A tryptophan, set beside a tyrosine on one of the target's helices, is the most distinctive residue of this largely helical site. The target is the type IV secretory pathway VirD4 components-like protein of Mycobacteroides abscessus, possibly just one domain of it.

Target sequence: MTSETPDITAGITDLQSAFSVADTLLSNMTGHDRDDSSYWKAIATIPLAGLLYAVSPAGTGAGIAEARRIAGDREDTAGWLAAADTCNQPLLADALRKLIEYNPRQRASVQLIIQSALQ

The binder is a 92-residue minibinder that lays its second helix across the site.

Starting design: SGGHLAIVSPYLDEVEAKLEKKIDDDEMILLFRGVKQKIIVDVESLKNSSAEKLKRTVSAEVRKVKQAFIDYGHGEAAPFFDQLLENVSKLN

Predicted structure:
């Protein structure tokens, strides 16, 4: 199918727009109560915003498909590190680097939430 | 150029360190780390707003995470959040 629908990262230009898209994606996740929804947002919003920013026109321009590829490879952090290294927003870059530094269980928890939000 | 962020970040780092020492619950530590990152973004996003709007926004996030720690059985963390609230209340 040939679609002209813009990539959801196309409007990302700054912290606020990156946060807004991330918040929307996390809010659209299903299967959990209100307390779980708040917990997921607290854990994952800023790393997700960082990944989206990194692939947006403000970053590489590779788009949502690259974000999904990076999130889907939970055994290899090379994509996350590359996203952090190319991210020109220092607070978002820091959030991406911090994700890599978490213990493996904590990192997997954040990555699973992000992968689910990007589905 | 660091402004409020330079003042708030060390307080957040101190709370994180105290939580890591006191609280044996990896998921609650992860929760605080997420809230810390959100507060950092809020402070930067509100750098041109009034100090009152900044204080209100950050204090609301801190009160919410304090209540989460209490609700999940970690009431011993409450003083760390209370000190953070006091420090935030003093921002100009």
């Amino acid at each position: 199918m040939t679609s002209e629908t813009p990539d959801i990262t196309a409007g990302i230009t700054d912290l606020q727009s990156a946060f807004s898209v991330a918040d929307t994606l996390l809010s659209n996740m299903t299967g959990h109560d209100r307390d779980d929804s708040s917990y997921w947002k607290a854990i994952a919003t800023i790393p997700l915003a960082g990944l989206l920013y990194a692939v947006s026109p403000a970053g590489t321009g590779a788009g949502i498909a690259e974000a999904r590829r990076i999130a889907g490879d939970r055994e290899d952090t090379a994509g996350w590190l590359a996203a952090a290294d190319t991210c020109n927003q220092p607070l978002l870059a820091d959030a991406l680097r911090k994700l890599i530094e978490y213990n493996p269980r904590q990192r997997a928890s954040v990555q699973l939430i992000i992968q689910s939000a990007l589905q | 150029s660091g402004g409020h962020l330079a003042i708030v970040s060390p307080y957040l780092d101190e709370v994180e360190a105290k939580l890591e020492k006191k609280i044996d619950d990896d998921e609650m530590i992860l929760l605080f780390r997420g809230v810390k990152q959100k507060i950092i973004v809020d402070v930067e996003s509100l750098k041109n707003s009034s100090a009152e709007k900044l204080k209100r926004t950050v204090s609301a996030e801190v009160r919410k995470v304090k209540q989460a720690f209490i609700d999940y059985g970690h009431g011993e963390a409450a003083p760390f959040f209370d000190q953070l609230l006091e420090n935030v209340s003093k921002l100009n």

All structures here are predictions, and every outcome is computed from them, with nothing measured. Each step changes the running best, which at first is the starting design, and substitutions always refer to the binder.

## Step 1: D26E

D26E ranks lower than the starting design. Binder Asp26, near the beginning of helix 2, has a backbone hydrogen bond with target Gln106, and glutamate keeps it. The charge is also the same, so the contacts do not explain why the longer side chain costs something.

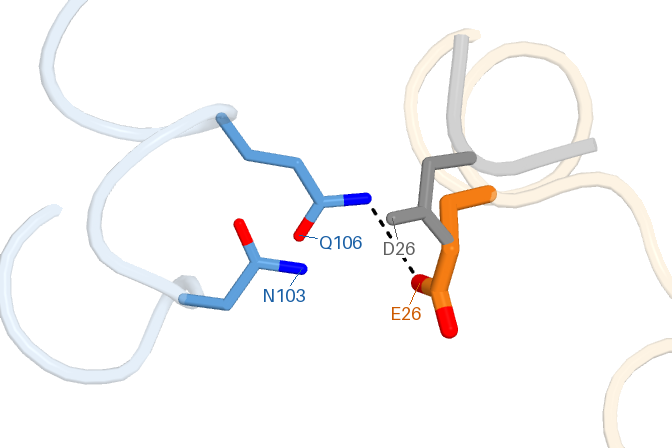
D26E with target Asn103 and Gln106, showing the old side chain in gray, the new one in orange and target residues in blue. Each close-up shows one of several predicted models, with close polar atoms joined by dashes; the text counts only contacts that most of the models share.

## Step 2: V35A

The calculation strongly disfavors V35A. Binder Val35, midway along helix 2, only grazes target Ala42, yet with alanine the binder cannot be placed reliably. So slight a contact hardly accounts for this, and the valine may instead help support the binder's own fold.

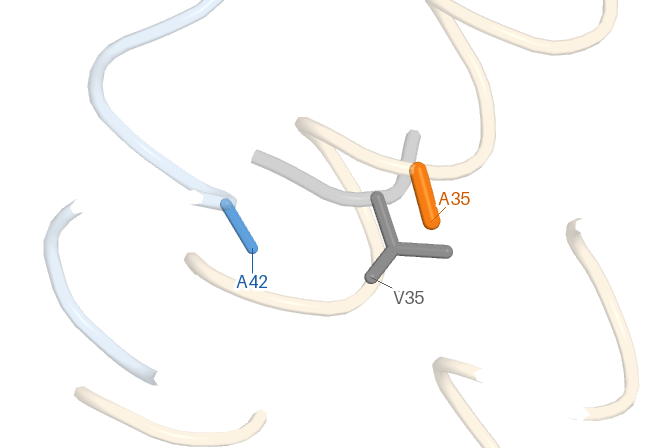
V35A beside target Ala42.

## Step 3: R33S

R33S is far inferior by the score. Binder Arg33, on helix 2, lies against target Tyr102 and hydrogen-bonds to target Gln106. Serine is probably too short to do either, and the predicted complex becomes uncertain.

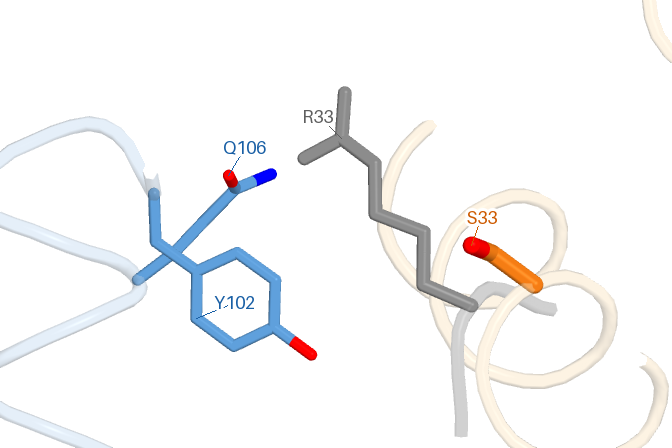
R33S with target Tyr102 and Gln106.

## Step 4: L30I

With L30I, the design ranks far lower. Binder Leu30, on helix 2, nestles among target Ile43, Tyr102, Gln106 and Val110, whereas the isoleucine variant has no dependable placement. The two side chains are similarly hydrophobic and equal in size, which points to shape: branching next to the backbone may fit this spot poorly.

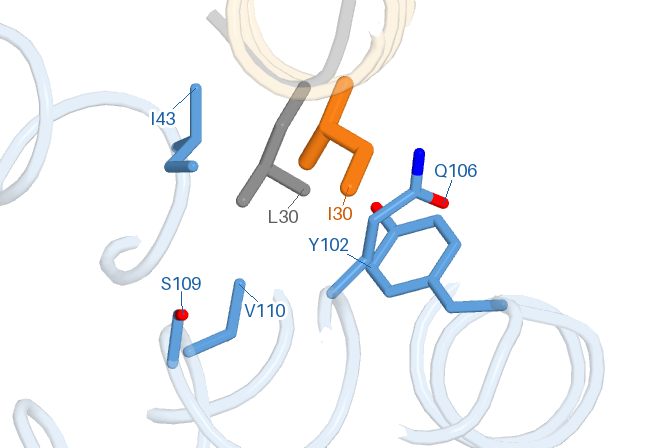
L30I among target Ile43, Tyr102, Gln106 and Val110.

## Step 5: R33N

R33N is heavily disfavored by the calculation. The arginine's contacts with target Tyr102 and Gln106 give way to an ill-defined complex. Asparagine and serine can both form hydrogen bonds, so their shared failure suggests that the starting design depends on arginine's reach or charge, or on its greater tendency to form a helix.

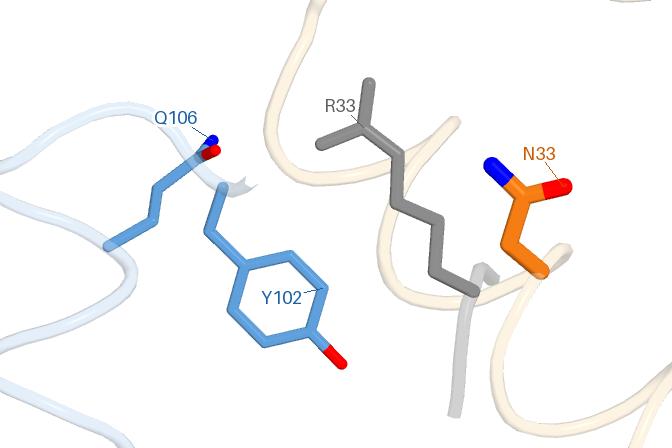
R33N with target Tyr102 and Gln106.

## Step 6: E27Q + L30P + I40R

Together, E27Q + L30P + I40R rank far lower. In the running best, binder Glu27 hydrogen-bonds to target Tyr39, binder Leu30 sits against target Ile43 and Tyr102, and binder Ile40 meets target Leu91. The variant yields no trustworthy arrangement. Proline is a natural suspect because it interrupts a helix's backbone hydrogen bonding, but the three effects cannot be separated.

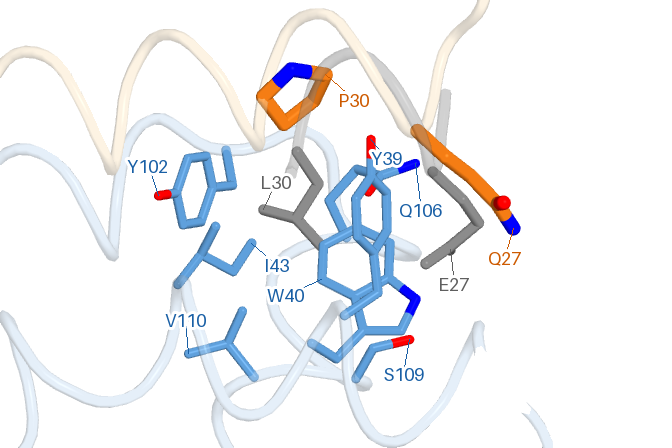
L30P and E27Q with target Tyr39, Trp40, Ile43, Tyr102 and Gln106.

## Step 7: E27D

E27D is superior by the score and becomes the running best. Where glutamate hydrogen-bonds to target Tyr39, the shorter aspartate tucks against target Tyr39 and Trp40, forms a salt bridge with target Arg105 and hydrogen-bonds to target Gln106.

The whole binder also shifts. Its Val41 gains target Phe19 and Leu91, and its Tyr72 reaches target Tyr39. Meanwhile its Leu30 leaves target Val110, and its Arg33 lets go of target Tyr102 and Gln106. The gain may owe as much to this repositioning as to the aspartate's own contacts.

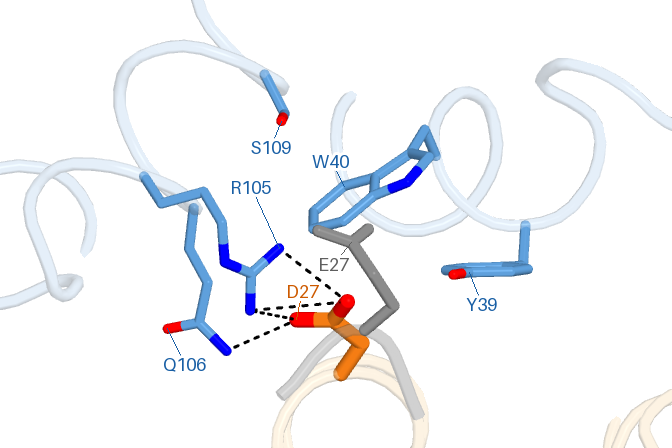
E27D with target Tyr39, Trp40, Arg105 and Gln106.

## Step 8: S45I

The calculation favors S45I, and it is carried forward. At the far end of helix 2, binder Ser45 only brushes target Leu15, while isoleucine rests against target Leu15, Gln16 and Phe19. Nearby, binder Val41 picks up target Ile46, and binder Glu44 picks up target Leu15. The likely benefit is that a larger nonpolar side chain covers hydrophobic surface that serine leaves open.

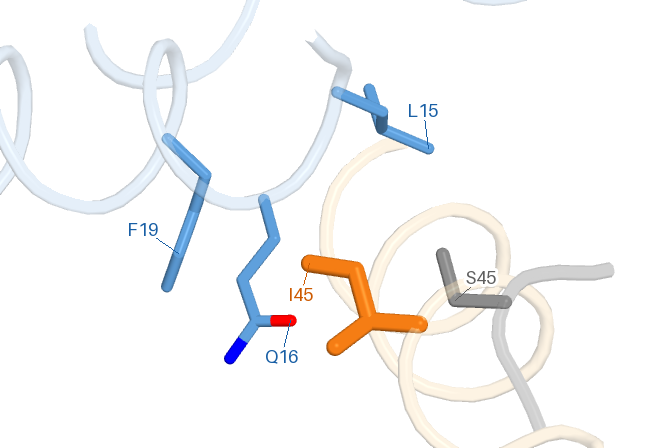
S45I with target Leu15, Gln16 and Phe19.

## Step 9: D27Y

D27Y ranks about level with the running best, so aspartate stays. Tyrosine trades the contacts with target Tyr39, Trp40, Arg105 and Gln106 for packing against target Ile43. Binder Asp26 gains contacts with target Asn103 and Gln106, binder Leu30 exchanges target Trp40 for Val110, and binder Ile45 loses target Phe19. The salt bridge appears dispensable, perhaps because neighboring residues compensate.

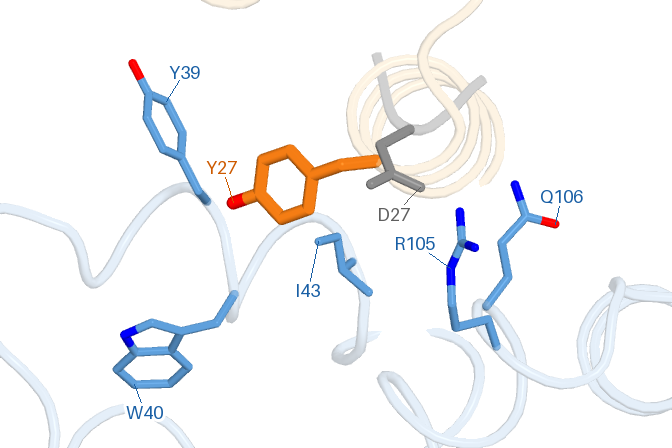
D27Y with target Tyr39, Trp40, Ile43, Arg105 and Gln106.

## Step 10: D26T + D42K + I45Q

By the score, D26T + D42K + I45Q is far inferior. Binder Thr26 still hydrogen-bonds to target Gln106, and binder Lys42 lies against target Phe19, which the aspartate hardly reaches. Binder Gln45 keeps target Gln16 but loses target Leu15 and Phe19. Putting a polar amide at that hydrophobic patch is a plausible cause, although the other two substitutions may contribute.

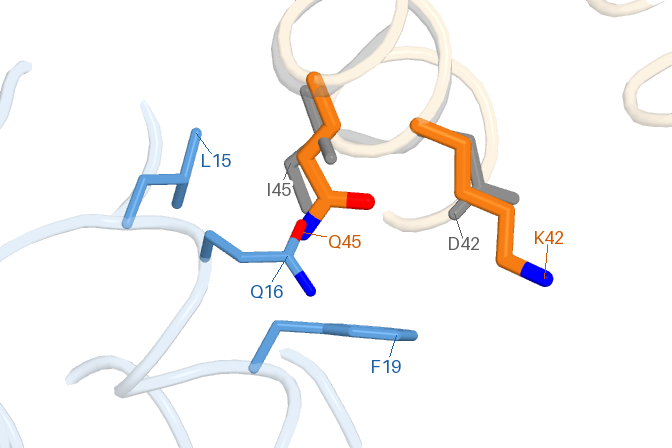
I45Q and D42K with target Leu15, Gln16 and Phe19.

## Step 11: I40L + D42L + H74F

I40L + D42L + H74F ranks higher, and all three enter the running best. Binder Leu40 meets target Leu91, as isoleucine does. Binder Leu42 turns a glancing contact with target Phe19 into real packing, while binder position 74, in a loop, makes no lasting target contact as either residue. Leucine should suit an aromatic face better than a carboxylate does, but no single substitution can be credited.

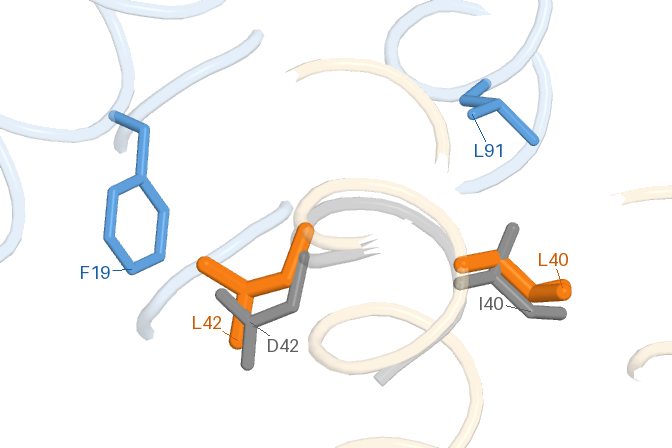
I40L and D42L with target Phe19 and Leu91.

## Step 12: D27S

The calculation neither favors nor disfavors D27S, and it is not kept. Serine touches target Trp40 but gives up the aspartate's links to target Tyr39, Arg105 and Gln106. The neighbors adjust, with binder Asp26 bonding to target Asn103 and binder Met28 reaching target Trp40. Since serine and tyrosine both roughly match aspartate, the gain in step 7 may come mainly from removing glutamate.

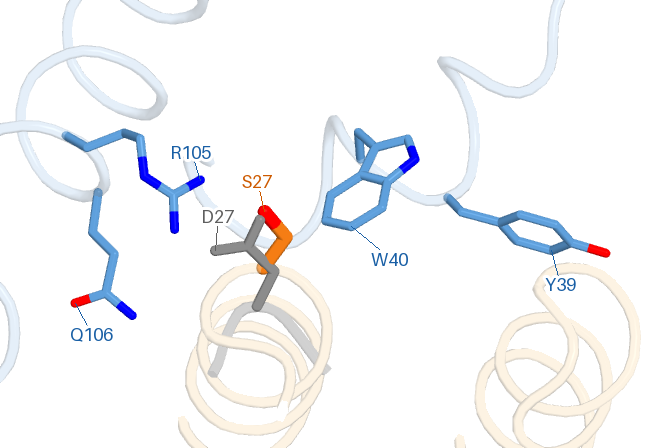
D27S with target Tyr39, Trp40, Arg105 and Gln106.

## Step 13: L31F

L31F is about equal by the score, so leucine remains. Binder Leu31, on helix 2, contacts target Tyr39 and Ile43, and phenylalanine keeps both while adding target Ala42. There seems to be room for a ring, with no evident reward for filling it.

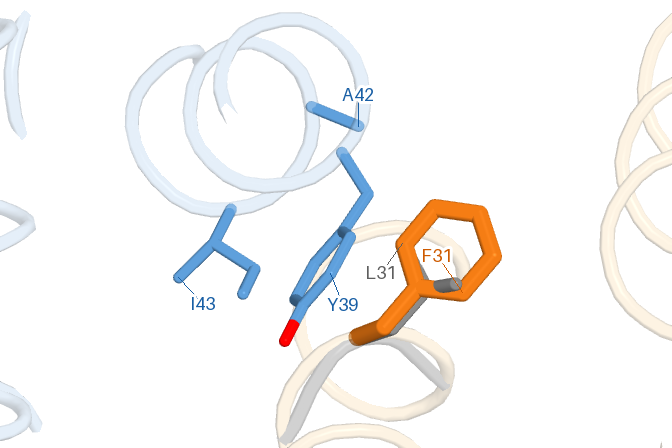
L31F with target Tyr39, Ala42 and Ile43.

## Step 14: L42Q

L42Q leaves the ranking essentially unchanged and is set aside. Glutamine lies against target Phe19 as leucine does, so binder position 42 need not be strictly hydrophobic. If this position contributes to the gain in step 11, the reason may be better reach or the loss of aspartate's charge.

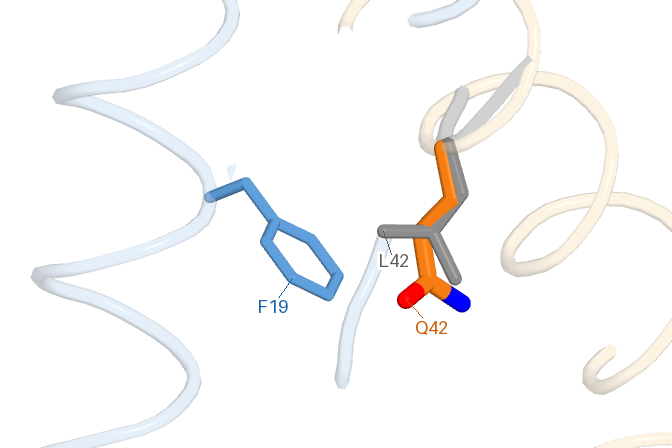
L42Q beside target Phe19.

## Step 15: N48G

With N48G the design ranks much the same, and asparagine is retained. Binder position 48 lies in the loop after helix 2, where neither residue holds a contact with the target. That fits its tolerance of losing the side chain.

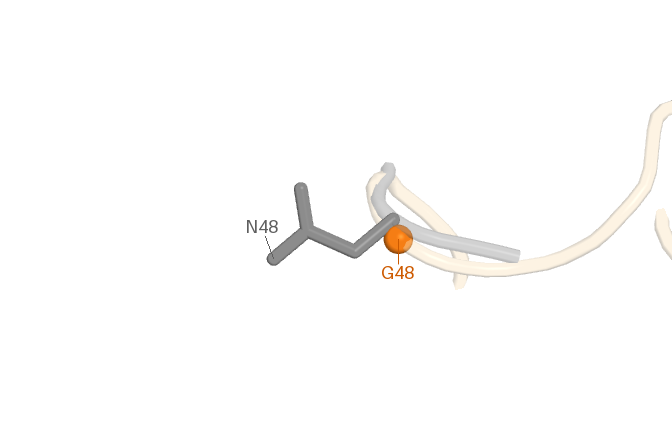
N48G, with no target residue near enough to be drawn.

## Step 16: Q37A

The calculation is largely indifferent to Q37A, and the running best stands. Binder Gln37, in the middle of helix 2, touches target Ile46 and Ala95. Alanine keeps only the former, and binder Asp27 also loses its packing against target Trp40. The outer part of the glutamine apparently adds little.

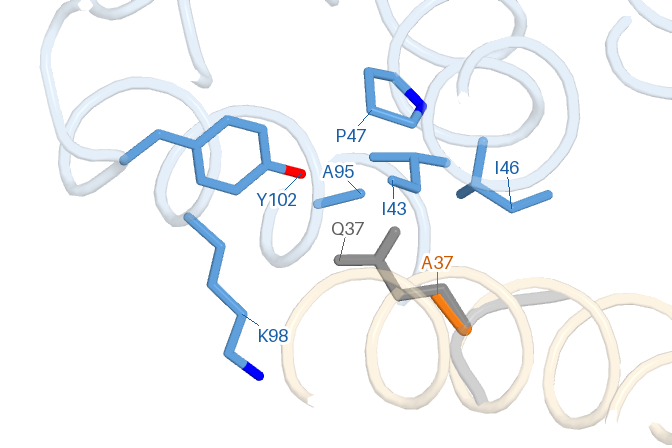
Q37A with target residues including Ile46, Ala95 and Lys98.

## Step 17: Y72R

Y72R is comparable by the score and is not carried forward. From helix 3, binder Tyr72 leans on target Tyr39 and hydrogen-bonds to the backbone of target Asp35. Arginine preserves the packing and forms a salt bridge with target Asp36 instead, so one polar contact seems to stand in for another.

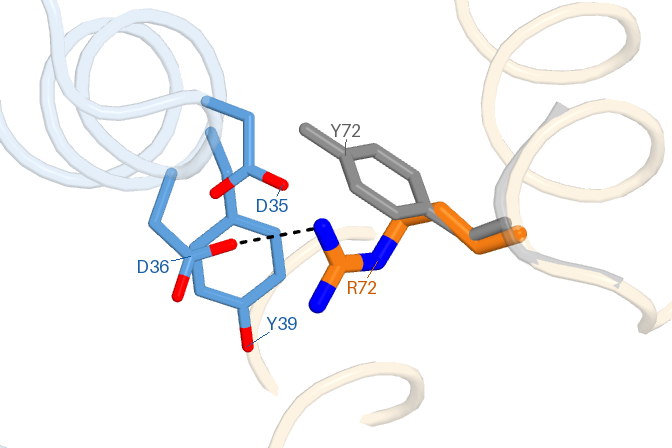
Y72R with target Asp35, Asp36 and Tyr39.

## Step 18: L40Y

L40Y ranks alongside the running best, which keeps its leucine. Both side chains contact target Leu91, and the larger ring finds no new partner. Either an aliphatic or an aromatic surface appears adequate here.

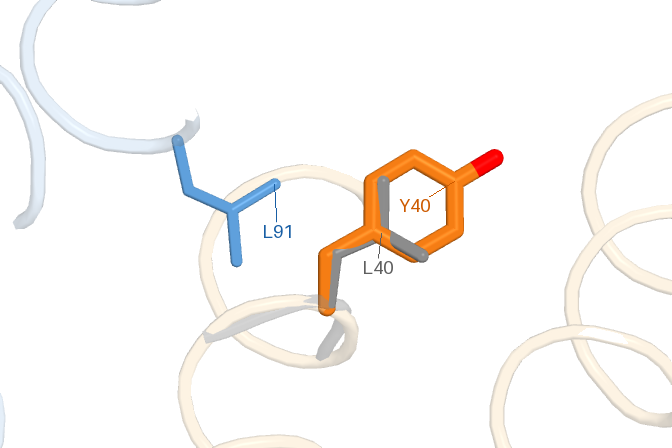
L40Y beside target Leu91.

## Step 19: D27L + K38M + I45H

The calculation strongly disfavors D27L + K38M + I45H. These substitutions span helix 2, replacing the aspartate that bonds to target Tyr39, Arg105 and Gln106, the lysine that lies across target Phe19 and Ile46, and the isoleucine that covers target Leu15, Gln16 and Phe19. No reliable placement results. The tolerance of binder position 27 for serine and tyrosine casts some suspicion on the other two changes, but none of the three is tested alone.

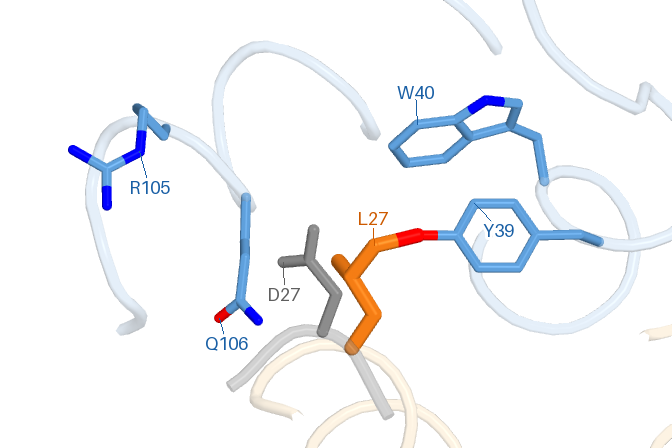
D27L with target Tyr39, Trp40, Arg105 and Gln106.

## The overall best

The best design is that of step 11, which carries E27D + I40L + D42L + S45I + H74F. It ranks far higher than the start, and its interface is predicted with confidence.

Final design: SGGHLAIVSPYLDEVEAKLEKKIDDDDMILLFRGVKQKILVLVEILKNSSAEKLKRTVSAEVRKVKQAFIDYGFGEAAPFFDQLLENVSKLN

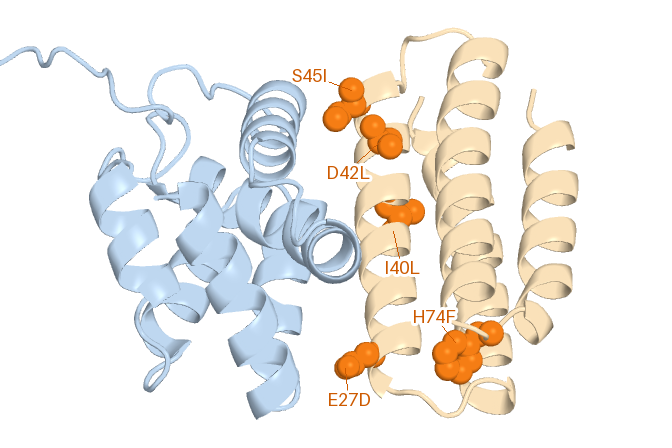
The whole final complex, with the target in pale blue, the binder in pale orange and the side chains that differ from the start as orange spheres.

## What this target wants from a binder

The predictions favor a helix with nonpolar anchors toward both ends. At one end, binder Leu30 fits among target Trp40, Ile43, Tyr102 and Gln106, with leucine or phenylalanine beside it at position 31. At the other, binder Val41 and Ile45 cover target Leu15 and Phe19, and isoleucine's advantage over serine at 45 is the clearest case for hydrophobic bulk. Between them, binder Lys38 lies over target Phe19 and Ile46, although, like binder Val41, it is never varied alone.

At binder position 27, the predictions prefer aspartate to glutamate, but serine and tyrosine do about as well as aspartate without its salt bridge. The binder also has latitude at 37 (glutamine or alanine), 40 (leucine or tyrosine), 42 (leucine or glutamine), 72 (tyrosine or arginine) and loop position 48 (asparagine or glycine).

Judged in the starting design, the binder changes to avoid are isoleucine at 30, alanine at 35, a short polar residue in place of Arg33 and, less severely, glutamate at 26. Proline at 30 and glutamine or histidine at 45 appear only in strongly disfavored combinations, so the predictions counsel against them with less certainty.